# Fitting a minibinder to the methionines of PCu(A)C

One methionine on a strand of the target offers a binder two things: a backbone to pair with and a flexible, greasy side chain to lean on. It belongs to PCu(A)C, a copper chaperone from Alphaproteobacteria. Every structure and outcome here is a computer prediction, untested at the bench.

The target sequence: MRSNILIAAAAAFPLITTGAVAHGTSADHHASNQEVTETTADHHAVEAGDLRIAHPRVRAMLPGQPSGGGYMVIENTGSDDDRLLTLTSPRAGKVEVHTMEMNNDVMVMRPVKGGLTIPAGETVTLEPGGLHVMFMQVEKGFQEGESIPLTLEFEKAGKVDLELTAGPARGSASDTGHSH

The 71-residue starting binder: GRIYRFRYYDGDEDLYIDFEYDEDNDILRVIKYKGDEVEEIDPDEDLDLLERELLYMFLEYIREERRRRRR

A model of the two together, with the target as the first chain:
């Protein structure tokens, strides 16, 4: 029977997604007024050397889902390029950055080889449907509200530890018009 | 209907896995290429972990494409 598996799976989807969960502009900031200092944008940015990493998050994983996606925005305010060399998490056997792009009606995905360059003065955005972090070999799926540790190792900025909050697995913005 | 296609490059440009779903016949094919070598994998058997991870991404892509096409 090897035969065809019925792939009605496309019907049972929980794809959450949201194109843009965050603001790109958390501009003003002020450290001290509330002291818990975030840049007033509701998001906690992590600074390391010349890098500023904002909106670190994952999606919750549905039962049986063997991999999960992670997202963030990495700004390099320095004058030299940096490079994200490795990613690790105790919650996954392997963590990589992948690209996705449509080419002639084929969706093509590749792991980024040689590290992800963060050019001087630029911002690299990892978001659903594009460049993203892929957590693979996940033993215990991510549940909404959970905090998932991720360590990034940059060539110049060094080791950066992040906590990624798991947002909803489904019902987020990508399906319906809104889901605030 | 439609035939949906997804290609994952597993390292070099000549090593890749194609997933293809024929919507009219409800047939999923998984085919690995290594240079000129071609191996079709039976998706009903135990796909290895990477292949299962990629299959989930393909199914998500199909679902998003169906939604976009319909709306």
């Amino acid at each position: 029977m090897r035969s065809n598996i019925l792939i009605a799976a496309a019907a049972a989807f929980p794809l959450i997604t949201t194109g843009a969960v965050a603001h790109g502009t958390s501009a003003d900031h002020h450290a001290s007024n509330q002291e818990v200092t975030e840049t007033t944008a509701d998001h906690h940015a992590v600074e390391a050397g010349d890098l500023r990493i904002a909106h670190p998050r994952v999606r919750a994983m549905l039962p049986g889902q063997p991999s999960g996606g992670g997202y963030m925005v990495i700004e390099n305010t320095g004058s030299d390029d940096d490079r994200l060399l490795t990613l690790t998490s105790p919650r996954a056997g392997k963590v990589e950055v992948h690209t996705m792009e449509m080419n002639n009606d084929v969706m093509v995905m590749r792991p980024v080889k040689g590290g992800l360059t963060i050019p001087a003065g630029e911002t690299v955005t990892l978001e659903p449907g594009g460049l993203h972090v892929m957590f693979m070999q996940v033993e215990k799926g991510f549940q909404e509200g959970e905090s998932i540790p991720l360590t990034l190792e940059f060539e110049k900025a060094g080791k950066v530890d992040l906590e990624l909050t798991a947002g909803p697995a489904r019902g987020s913005a990508s399906d319906t018009g809104h889901s605030h | 209907g439609r035939i949906y296609r997804f290609r994952y490059y597993d390292g070099d440009e000549d090593l890749y896995i194609d997933f293809e779903y024929d919507e009219d016949n409800d047939i999923l094919r998984v085919i690995k290429y290594k240079g000129d070598e071609v191996e079709e994998i039976d998706p009903d058997e135990d796909l290895d972990l990477l292949e299962r991870e990629l299959l989930y991404m393909f199914l998500e892509y199909i679902r998003e494409e169906r939604r976009r096409r319909r709306r």

That methionine is the target's M109. The binder's first strand pairs with target M107 and M109, while its helix reaches target P66, H132, M134 and M136. Each round mutates the incumbent, the best binder so far.

## The interface margins and the paired strand

What does P43->F + R63->L do? Binder P43 sits in a loop with no lasting target contact, while R63, on the helix, forms a salt bridge with target D175. The pair scores far below the starting design, which stays. The model can no longer place the binder reliably. Losing the bridge or the loop's stiff proline could be responsible.

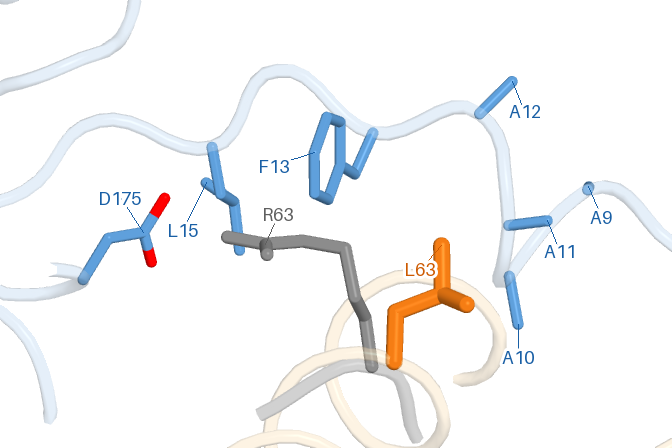
R63->L with the variant overlaid on the earlier pose, showing the old side chain in gray, the new in orange, and target residues including F13, L15 and D175 in blue. Each close-up shows one of several predicted models, with close polar atoms joined by dashes; only those that persist from model to model count as bonds in the text.

How about R5->K, where the binder's first strand rests on target V106 and shares a backbone hydrogen bond with M107? This is a predicted gain, and K5 enters the incumbent. The pose moves, but lysine makes the same contacts as arginine, so they leave the improvement unexplained.

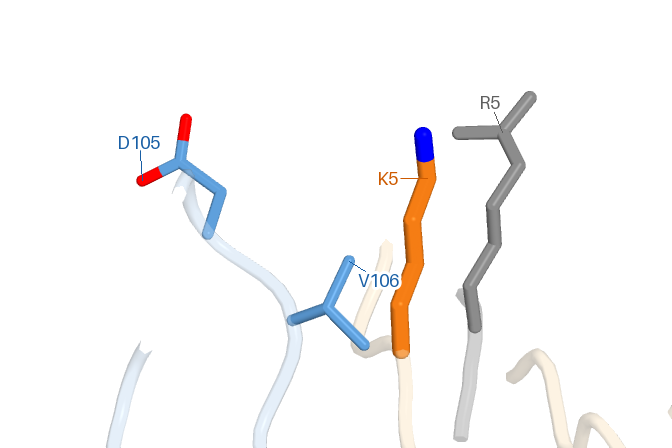
R5->K beside target D105 and V106.

## The helix and the surface beneath it

Does L59->K matter, at a helix position with no regular target partner? The variant is predicted to bind more weakly and is dropped. Lysine finds no partner either, but the binder shifts, and its M57 trades target H132 for M109. Any effect is probably indirect.

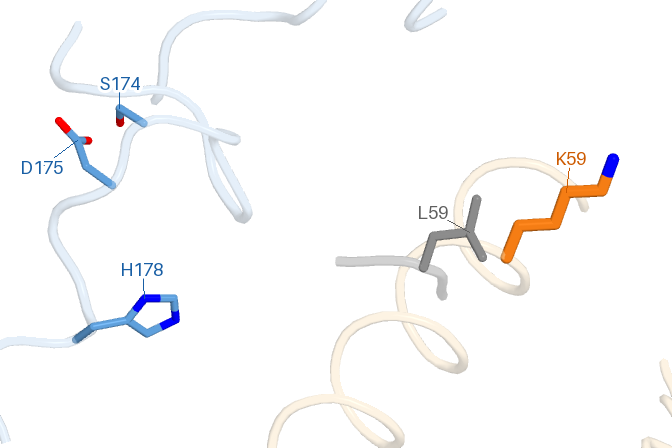
L59->K with target S174, D175 and H178.

What happens with L50->Y, where the helix only grazes target M136? The predicted loss is large. Tyrosine makes no stable contact, binder L49 leaves target Q137, and binder M57 reaches target M109. The bulky ring may displace the helix without adding any grip of its own.

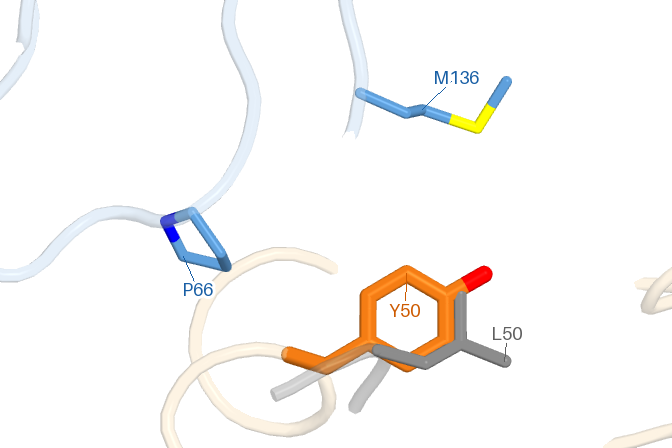
L50->Y near target P66 and M136.

And R52->Y? This helix arginine lies against target P66 and hydrogen-bonds to the backbone of G64. The mutant scores below the incumbent. Tyrosine preserves both interactions in a shifted pose, so the contacts offer no clear cause.

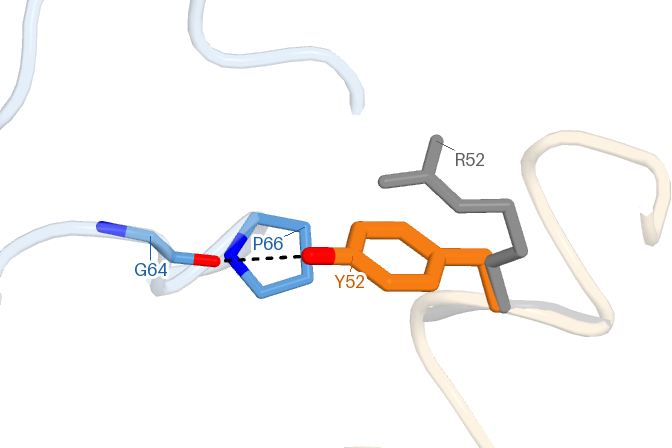
R52->Y with target G64 and P66, the old binder overlaid on the new pose.

What comes of E53->F? This helix glutamate touches target P66, S67 and M136, with hydrogen bonds to S67 and the Q137 backbone. By the model, the variant is much less likely to bind. Phenylalanine settles against target S67, G68, G69 and M134 without either bond, while binder L49 and Y56 lose target Q137 and Q65, respectively. The polar contacts probably help position the helix.

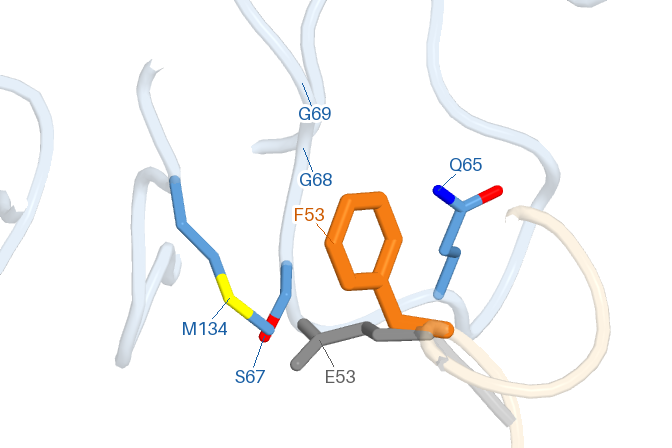
E53->F among target Q65, S67, G68, G69 and M134, the old binder overlaid on the new pose.

How does L54->I fare, where a helix leucine just brushes target M109 and M134? It is predicted to bind more tightly and becomes the incumbent. Isoleucine sits against both methionines, and in the adjusted pose binder Y8 reaches target H98. Branching closer to the backbone may fit this surface better at the same volume. Binder M57 also gains target M109, though it does so in several losing rounds too.

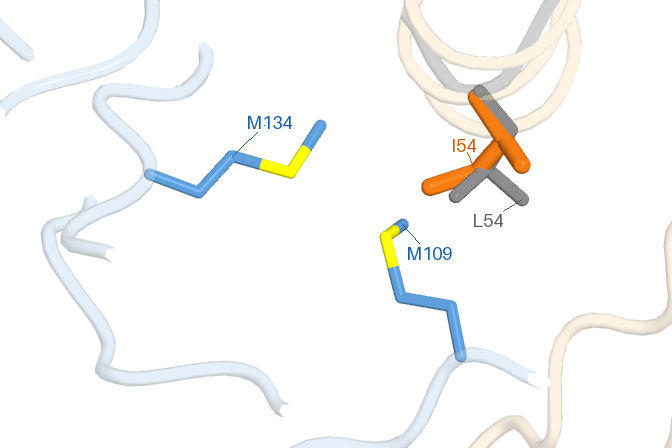
L54->I with target M109 and M134.

What if I54->F puts a ring against those same two methionines? The result scores far below the incumbent, so I54 stays. Phenylalanine touches both, but binder F6 loses target M100 and binder E53 loses its backbone hydrogen bond with target S67. The extra bulk seems to disturb contacts elsewhere.

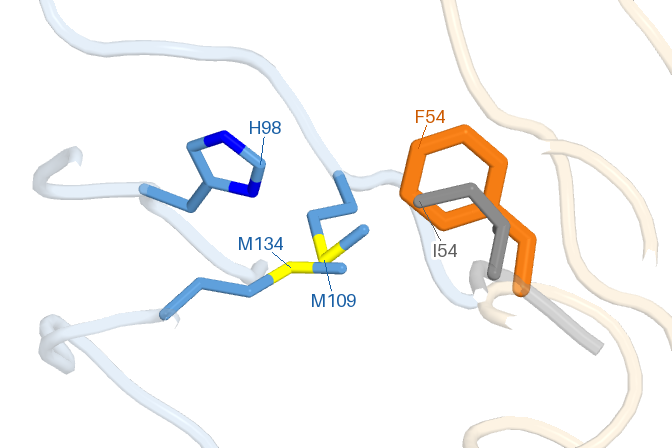
I54->F with target H98, M109 and M134.

Where does L50->F + Y56->G lead? Binder L50 skims target M136, while Y56 rests on the target loop at Q65 and P66. Together the mutations bring a predicted loss. F50 has no consistent partner, glycine hardly reaches the loop, and binder I54 slips off target M109 as the contacts rearrange. Glycine removes a broad surface and tends to loosen helices, but either mutation could be at fault.

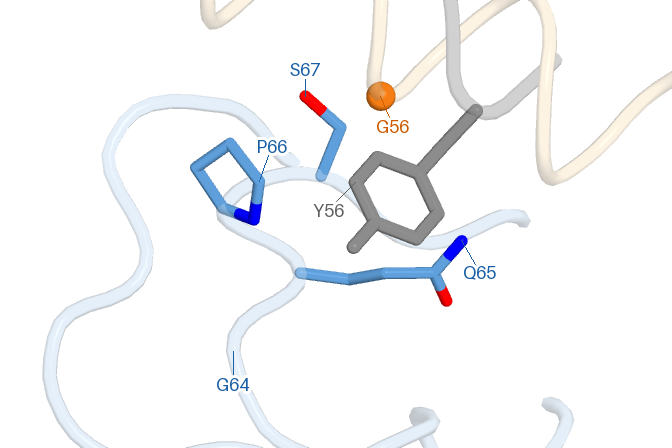
Y56->G beside target G64, Q65, P66 and S67.

## The end of the strand and the target's loops

What about Y9->E + L59->K? Binder Y9 pairs with the backbone of target M109 and lies against V108 and R110, while binder L59 has no steady partner. The combination scores above the incumbent, and both mutations are carried forward. E9 keeps those contacts and adds a salt bridge to target R110, which binder E13 gives up. Binder D10 now touches target P111 and bridges to K113, which binder D12 also meets. Binder Y8 and G11 release target H98 and K113, respectively.

Matching acidic side chains to this basic patch plausibly helps. The earlier loss with L59->K alone points toward E9, although Y9->E is never tried by itself.

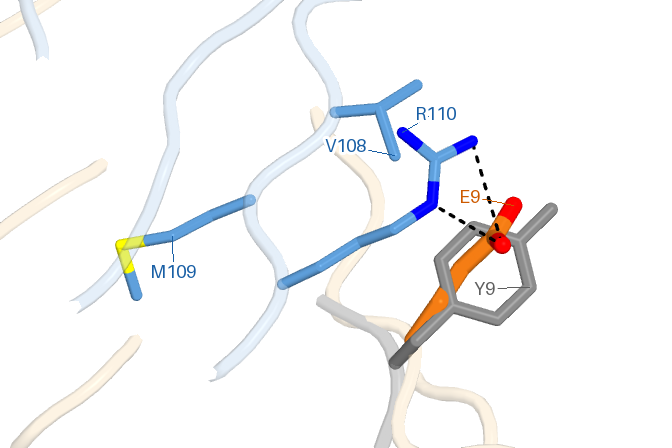
Y9->E with target V108, M109 and R110.

How does the binder respond to D12->Q + R52->F? Its loop residue D12 touches target K113, and R52 touches target P66. Predicted binding is weaker. Both contacts survive in a shifted pose. Removing a negative charge beside a lysine may cost something, as may another ring at binder position 52, but the two effects cannot be separated.

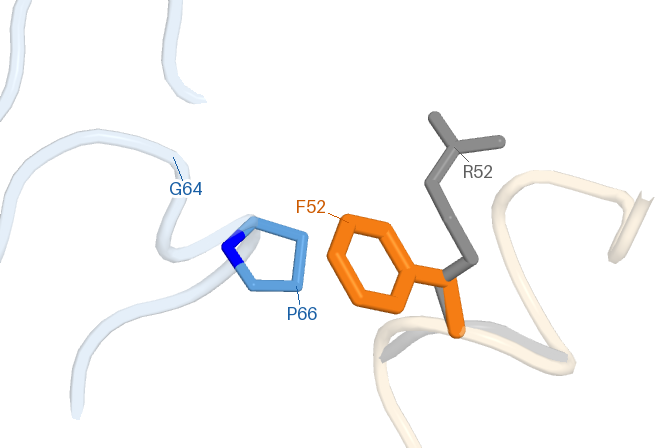
R52->F near target G64 and P66.

What does E53->L change, given that the glutamate contacts target P66, S67 and M136 and bonds to the Q137 backbone? The model rates this variant less likely to bind. Leucine meets target S67, M134 and M136, but its side chain cannot hydrogen-bond, and binder L49 again leaves target Q137. As with phenylalanine, greasy packing seems a poor substitute for the polar anchor.

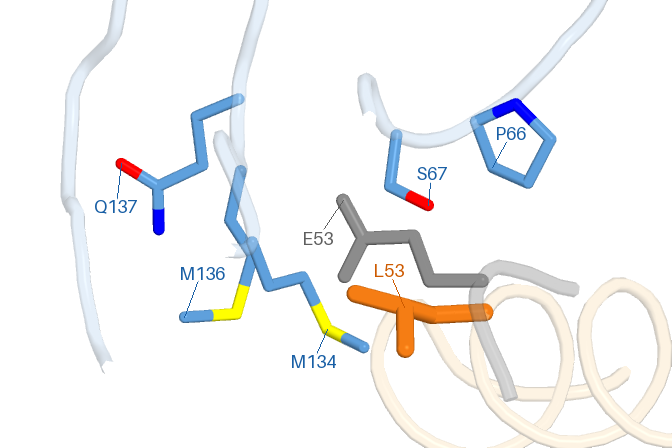
E53->L among target P66, S67, M134, M136 and Q137.

## The middle of the paired strand

What does an added hydroxyl do in F6->Y, where the binder's ring nestles among target M100, M107 and M109? It scores below the incumbent. Tyrosine reaches all three methionines, though the pose moves. A polar group may be costly in such nonpolar surroundings.

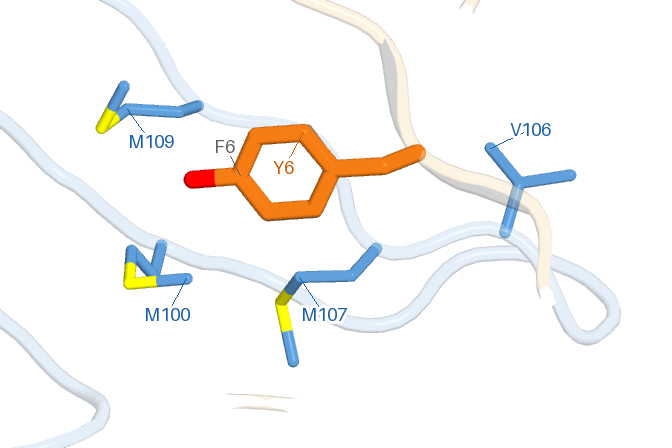
F6->Y with target M100, V106, M107 and M109.

How does R7->A compare, at a binder residue whose backbone hydrogen-bonds to target M107 and M109? It scores about level, and the incumbent keeps R7. Alanine retains the bonds and touches target V108, which binder E9 lets go. The backbone appears to do the main work here.

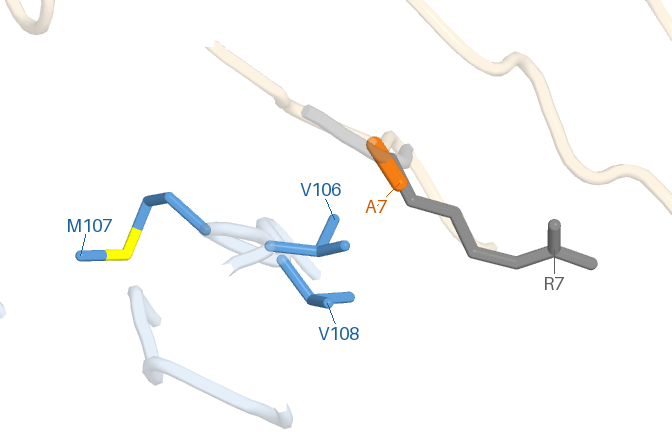
R7->A beside target V106, M107 and V108.

And F6->W, which enlarges the ring lying among target M100, M107 and M109? This variant is predicted to bind far more weakly. Tryptophan keeps the first two but loses M109, and binder Y61 parts from target M102. A new salt bridge from binder E64 to target R170 does not compensate. The double ring is probably too large for this spot.

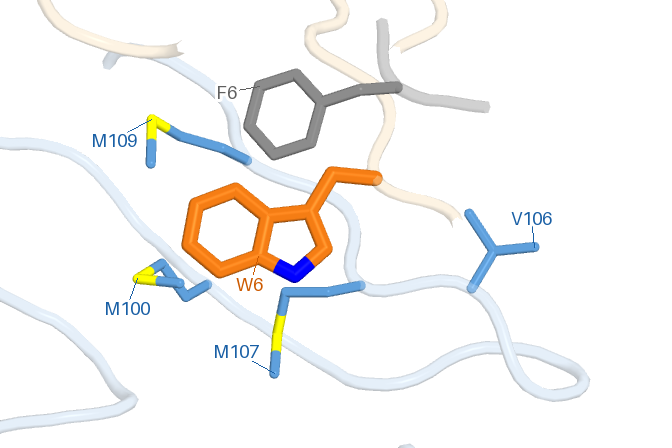
F6->W with target M100, V106, M107 and M109.

## The whole interface

The best design carries R5->K + Y9->E + L54->I + L59->K. It scores far above the start, and the model is confident in its interface.

Its sequence: GRIYKFRYEDGDEDLYIDFEYDEDNDILRVIKYKGDEVEEIDPDEDLDLLEREILYMFKEYIREERRRRRR

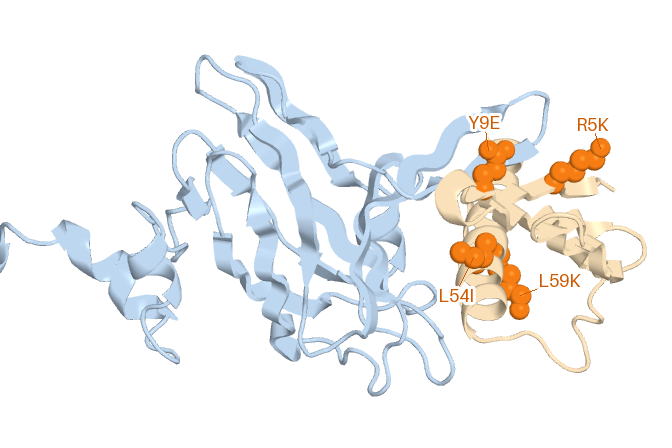
The final complex, with the target in pale blue, the binder in pale orange and the side chains that differ from the start as orange spheres.

The predictions favor a binder strand that pairs with target M107 and M109 through the backbones of positions 5, 7 and 9. Lysine is preferred to arginine at 5, while 7 tolerates alanine. At the strand's end, the best design sets acidic E9 and D10 opposite target R110 and K113.

Over the target's methionines, the model favors closely fitted nonpolar side chains: phenylalanine at binder position 6 and isoleucine at 54, alongside Y8, M57 and Y61, which go unvaried. On the helix, it prefers keeping E53 bonded to the backbone of target Q137, with binder R52 and Y56 against target P66.

The changes to avoid, by these predictions, are aromatic rings at binder positions 50, 52 and 54, a greasy replacement at 53, and a larger or more polar ring at 6. This site is rich in methionine, but it appears to reward fit more than bulk.